The binder covered a mostly helical patch on an ATPase from Bacteroidota, where two stretches far apart in sequence came together. One offered a pair of tyrosines and the other a group of aliphatic side chains, with polar residues around them.

The target sequence was: MLHKNRISITGPESCGKSLLAKQLAEYYNTNYCEEVSRNYLKNKTAYDYEDILEIAKLQLKKENDLYEARNSIIFCDTDILVNLIWSKYVFNKVDNWITDKFTKHEYGLYLLCYPDIEWEFDPLRENPTNREELFQLYENELKTFGYNYVIIRGKGNKRILSAVNAVNKYLSTI

The starting design was a 64-residue helical minibinder: QTSKEIADELKIYMIELTILKNSGSATEEELEAMVAEFKRRLAAADLTEDDREDVLSFYNHYEQ

Predicted structure:
Amino acid sequence: MLHKNRISITGPESCGKSLLAKQLAEYYNTNYCEEVSRNYLKNKTAYDYEDILEIAKLQLKKENDLYEARNSIIFCDTDILVNLIWSKYVFNKVDNWITDKFTKHEYGLYLLCYPDIEWEFDPLRENPTNREELFQLYENELKTFGYNYVIIRGKGNKRILSAVNAVNKYLSTI
Amino acid sequence: QTSKEIADELKIYMIELTILKNSGSATEEELEAMVAEFKRRLAAADLTEDDREDVLSFYNHYEQ
């Protein structure tokens, strides 16, 4: 199903997704759906394959609940693609539920964040040795499914400008 | 500085101003002062007509 009023902010870790989602929600005077993984993992010293699936389920539930409450454009601080890439990259397998939802839950626009901001170490993330290589995995999935995406580049204020330009263009088409 | 670079700076200014307005982080007096500065900079700017229209679309969004 194509969710025209849902805009995903996706991409590798430490590329500014959460800040961008908040800024976009404030600019368009609407809501954003916060990423659940940090709260889910905050008291854990390690995570496993099943945690990624649970995070994905909680994330989609939170997004659906938020959309139903207002039924207006929302910015999603991430989507199922993050969980798909995370499972595949770390565990070399992906649960069928995640694959199914990535296929069936299409966002109207994906803002794919390029990792051109400084990476910060996160002990809960396993071994991204090259964020550009990881970025390419995200882009390849979006291309393979023919999903509508725009790459968001730039540092500081140019990043939000790039994102607003992309969203304005998208909104003009719907 | 090119027309596009000037336009980008003005659009960024309007994005920040719109965020301050929508978040409630600025007083009405502060917002009015920032709008006046935007208008002064826009009037002084050496912009192509396309870039000027592009900047104005951001101001029009702020006014909504």

None of these binders was made or assayed, and both the structures and the effects on binding are predictions. The starting design met the target with helices 1 and 3. Each step made several replacements in the parent sequence, meaning the best design up to that point.

Step 1 combined E28P and A33G in helix 2 with D54E in helix 3, all at positions without a steady target contact. The variant was expected to be a weaker binder, and it could not be placed reliably on the target. Proline and glycine both tend to destabilize helices, so the cost may have been to the binder's own fold.

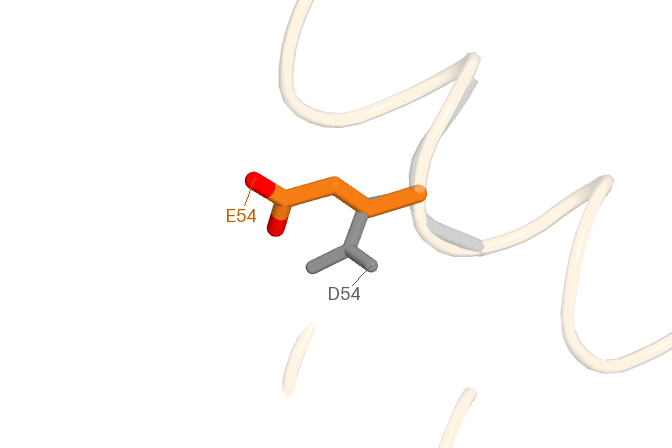
D54E, overlaid on the parent's pose, with the old side chain gray and the new one orange; target residues, blue in close-ups, are too distant to appear here. The close-ups each come from a single predicted structure, whose polar contacts are dashed; some don't hold up in repeat predictions, and the text doesn't count them.

Step 2 made E49D and H61F in helix 3. Binder E49 had no lasting contact, while H61 lay against target Y27 and Y28 and hydrogen-bonded to the Y27 backbone. A much stronger binder was expected, and this became the parent sequence. F61 gave up the hydrogen bond but stayed against both tyrosines, and D49 remained out of contact. The likelier contributor was the phenyl ring, which is cheaper to bury than histidine, though neither replacement was tried alone.

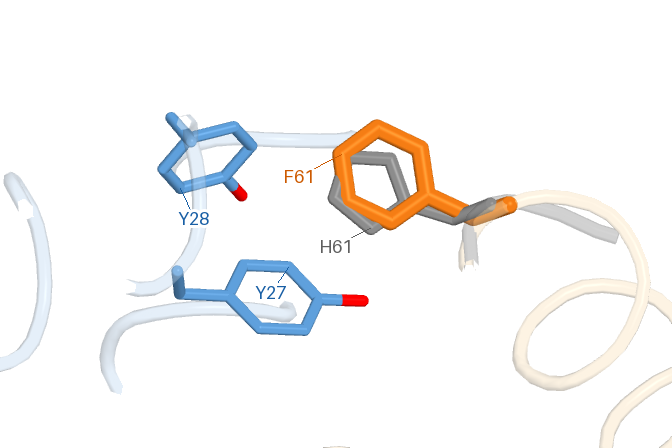
Binder H61F beside target Y27 and Y28.

Step 3 brought I12S, E16V and I19L into helix 1. I12 had rested on target N157 and L161, E16 had hydrogen-bonded to N157, and I19 had lain across target Q23, E26 and Y27. This design was expected to be a far stronger binder, and all three replacements were carried forward. L19 kept the same partners, while S12 and V16 only grazed theirs. Elsewhere, binder K11 gained a hydrogen bond to target N165, and target E26 gained packing from binder N22 and a backbone hydrogen bond with binder S23. Smaller side chains at 12 and 16 may have let the helix settle more favorably.

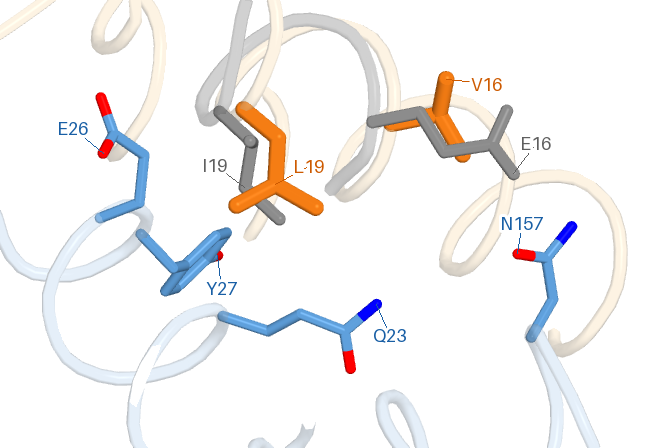
Binder I19L and E16V with target Q23, E26, Y27 and N157.

In step 4 the replacements were K11L, I15F and F58H. All three old residues touched target L161; K11 also bonded to target N165, F58 reached target V164, and I15 spanned target Y27, I160 and V164. The result was expected to be a much weaker binder, and no dependable pose emerged. Phenylalanine may have been too bulky at 15, or histidine too polar at 58.

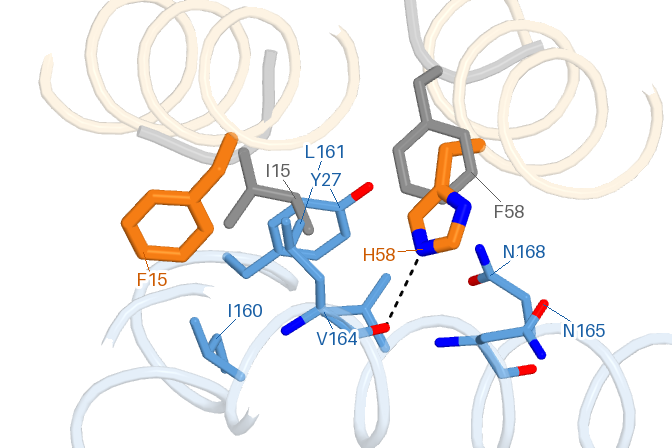
Binder F58H and I15F among target Y27, I160, L161 and V164.

Step 5 paired K11E with F58A, changing the lysine that met target L161 and N165 and the ring that covered target L161 and V164. Predicted binding fell steeply. E11 still leaned on L161 but made no hydrogen bond, A58 lost touch with the target, and the contacts gained with target E26 in step 3 disappeared. Uncovering the aliphatic patch was a plausible cause, although the charge reversal could also have mattered.

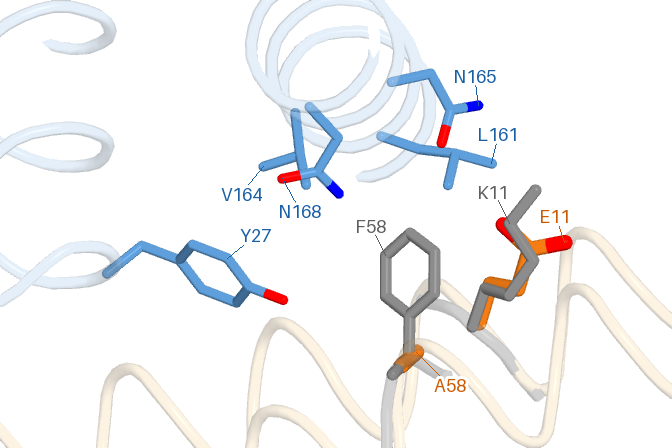
Binder K11E and F58A near target L161, V164 and N165.

I15V and L19F made up step 6. Binder I15 had sat among target Y27, I160, L161 and V164, with L19 a turn away on target Q23, E26 and Y27. The pair was expected to give a far weaker binder. Its placement was uncertain, so it was only a guess that valine left a gap or phenylalanine crowded its neighbors.

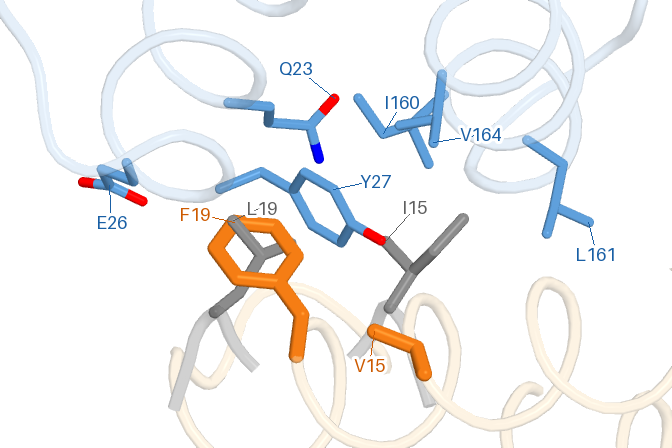
Binder L19F and I15V facing target Q23, E26, Y27, I160, L161 and V164.

Step 7 introduced K11M, S12M and F61H. In the parent sequence, K11 engaged target L161 and N165, S12 brushed target N157 and L161, and F61 lay on the target's tyrosine pair. Here a much weaker binder was expected. H61 recovered its backbone hydrogen bond and M12 packed against N157 and L161, but M11 hardly reached L161, and the step 3 contacts with target E26 were lost. Restoring histidine at 61 and bulk at 12 probably undid some of the earlier gains.

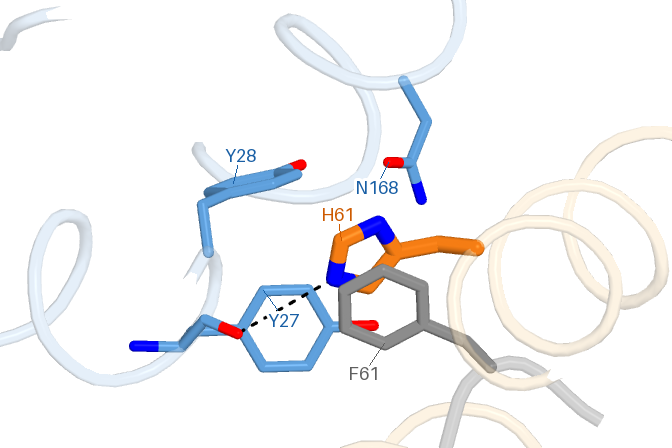
Binder F61H with target Y27, Y28 and N168.

Step 8 tried K11L, I15W and F61L, altering the binder's contacts with target L161 and N165, with the hydrophobic center around target I160, and with target Y27 and Y28, respectively. This variant was expected to bind far more weakly, and it had no convincing pose. All three new residues were hydrophobic, which suggested that shape mattered too, with tryptophan perhaps too large for the space at 15.

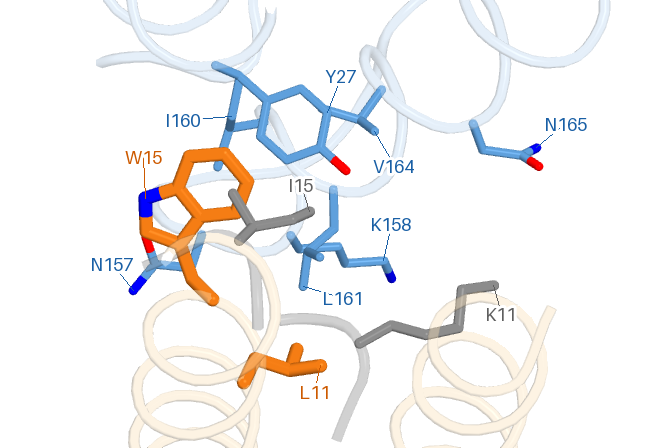
Binder I15W and K11L with target Y27, I160, L161, V164 and N165.

Step 9 made I15K and N22D. I15 had bridged the two target stretches, and N22 had touched target E26 and hydrogen-bonded to the backbone of E26 and Y27. The expectation was a much weaker binder. It took a different pose, in which K15 touched only target Y27 and D22 held no steady contact. Lysine's charge is costly to bury, and aspartate lacks asparagine's side-chain hydrogen-bond donor, so either could have displaced the helix.

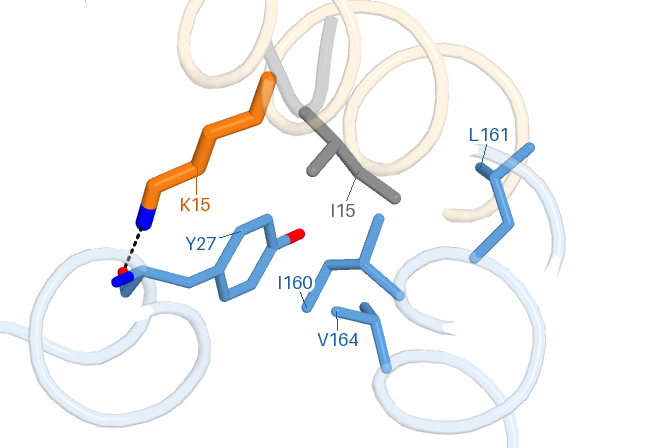
Binder I15K with target Y27, I160, L161 and V164.

Step 10 coupled I15K with F61L, replacing the central isoleucine and the ring against target Y27 and Y28. This too was expected to be a far weaker binder. The pose shifted, K15 kept only target Y27, and L61 came away from the surface. Two altered poses sharing I15K pointed toward the lysine without isolating it.

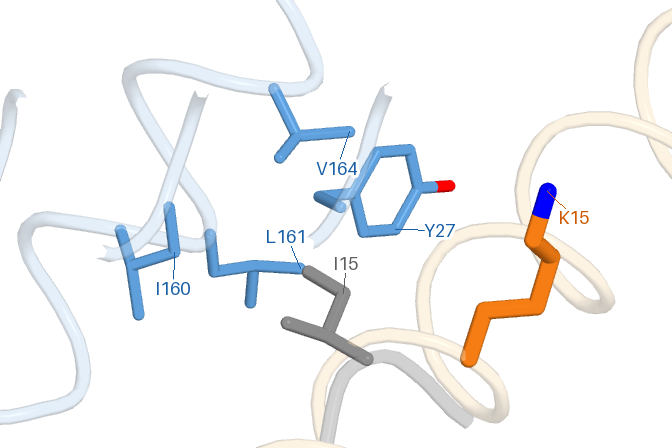
Target Y27, I160, L161 and V164 around binder I15K.

In step 11, V16L changed a residue that only skimmed target N157, and F61Q changed the partner of target Y27 and Y28. Binding was expected to be much weaker, and the complex could not be modelled with confidence. Trading an aromatic face for a flexible polar amide seemed the more probable cause.

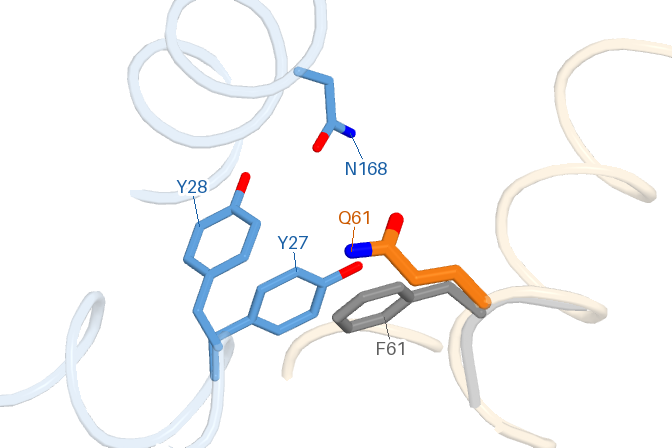
Binder F61Q, overlaid on the parent's pose, with target Y27, Y28 and N168.

Step 12 placed D8G, V16R and T18M along helix 1, where D8 had touched target L161, V16 had grazed target N157, and T18 had rested on target Y27. A far weaker binder was expected. With no trustworthy pose, contacts could not explain the result, though glycine may have loosened the helix and the longer side chains may have been hard to accommodate.

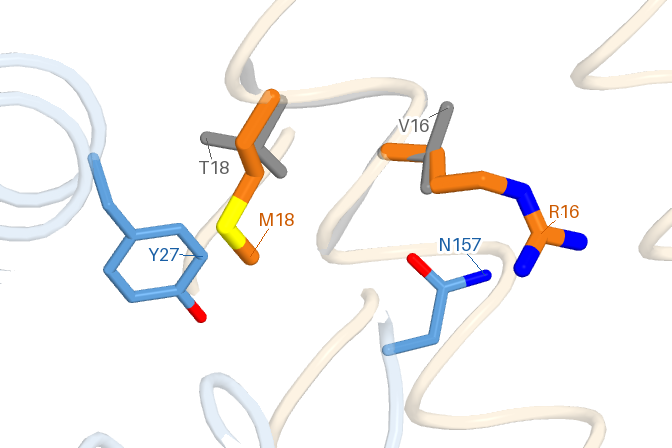
Binder T18M and V16R, overlaid on the parent's pose, with target Y27 and N157.

Step 13 combined K11I, S12A and F61Q. K11 had contacted target L161 and N165, S12 had lightly touched target N157 and L161, and F61 had covered both target tyrosines. The design was expected to be a much weaker binder. I11 kept L161 and A12 brushed N157, but Q61 scarcely reached target Y27. Binder F58 also lost L161, and binder S23 lost its bond to target E26. As in step 11, glutamine looked a poor substitute for the ring.

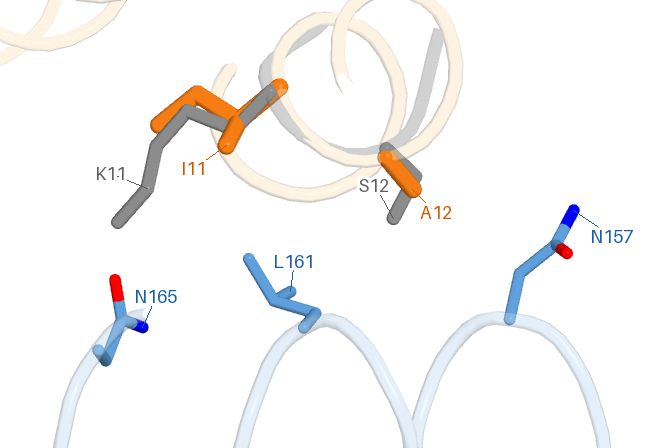
Binder K11I and S12A beside target N157, L161 and N165.

Step 14 made L19I and S23T. L19 had lain across target Q23, E26 and Y27, and binder S23 had shared a backbone hydrogen bond with E26. The variant was expected to be a stronger binder and became the parent sequence. I19 kept E26 and Y27, while T23 packed against E26 in place of the hydrogen bond. Binder N22 stopped packing on E26, and binder K11 lost its bond to target N165, which was apparently dispensable. Threonine's extra methyl group may have improved the fit, but the contacts did not clearly explain the gain.

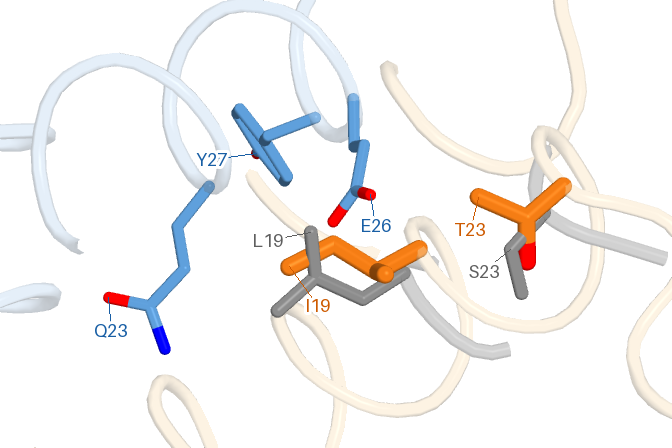
Binder L19I and S23T with target Q23, E26 and Y27.

Step 15 introduced I19V and N22L. I19 had rested on target E26 and Y27, while N22 had hydrogen-bonded to their backbone and touched target N29. Against the new parent sequence, a much weaker binder was expected. V19 retained both partners, whereas L22 only brushed its three. Leucine's side chain cannot hydrogen-bond, which made position 22 the likelier source of the loss.

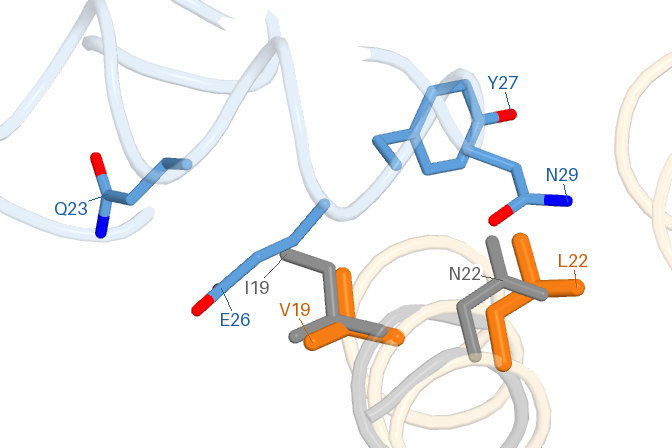
Binder N22L and I19V near target Q23, E26, Y27 and N29.

Step 16 brought together K11I, I15Q and F61M. K11 had leaned on target L161, I15 on target Y27, I160, L161 and V164, and F61 on target Y27 and Y28. It was expected to be a far weaker binder, and its position on the target was unresolved. A polar amide in the hydrophobic center and the missing ring at 61 could both have contributed.

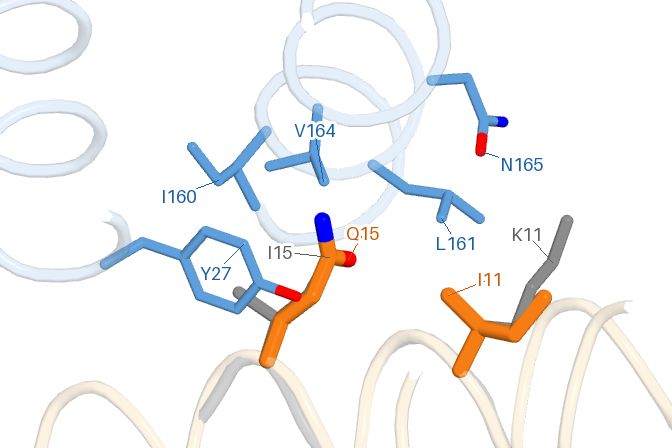
Binder I15Q and K11I, overlaid on the parent's pose, with target Y27, I160, L161, V164 and N165.

The best design came from step 14 and carried I12S, E16V, S23T, E49D and H61F, with position 19 back at isoleucine. Its interface was confidently modelled, and it was expected to be a far stronger binder than the start.

Its sequence was: QTSKEIADELKSYMIVLTILKNTGSATEEELEAMVAEFKRRLAAADLTDDDREDVLSFYNFYEQ

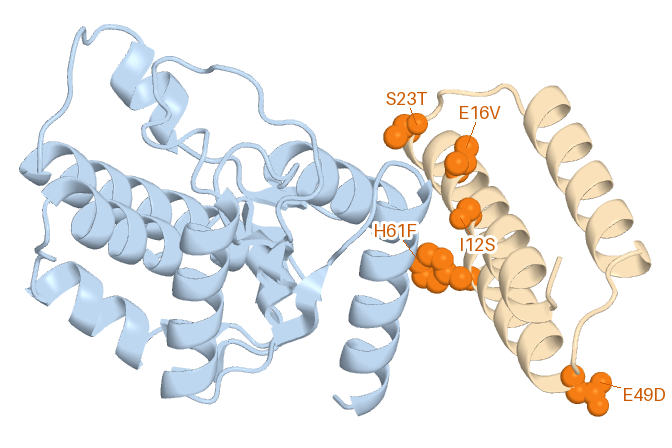
The final complex, with the target pale blue, the binder pale orange and the side chains that differ from the start as orange spheres.

Since replacements always came in groups, the preferences at single positions remained inferences. The predictions favored a closely fitted hydrophobic center on the binder: isoleucine at 15 against target Y27, I160, L161 and V164, phenylalanine at 58 over target L161 and V164, and phenylalanine at 61 on target Y27 and Y28. Beside it, they favored asparagine at binder position 22 to hydrogen-bond with the backbone of target E26 and Y27, isoleucine or leucine at 19, threonine at 23, and small residues at 12 and 16. Binder D8 and K11 on target L161, and binder T18 on target Y27, completed the rim. The predictions disfavored designs that resized position 15 or made it polar, gave up either phenylalanine or the asparagine at 22, or put glycine or proline into the helices.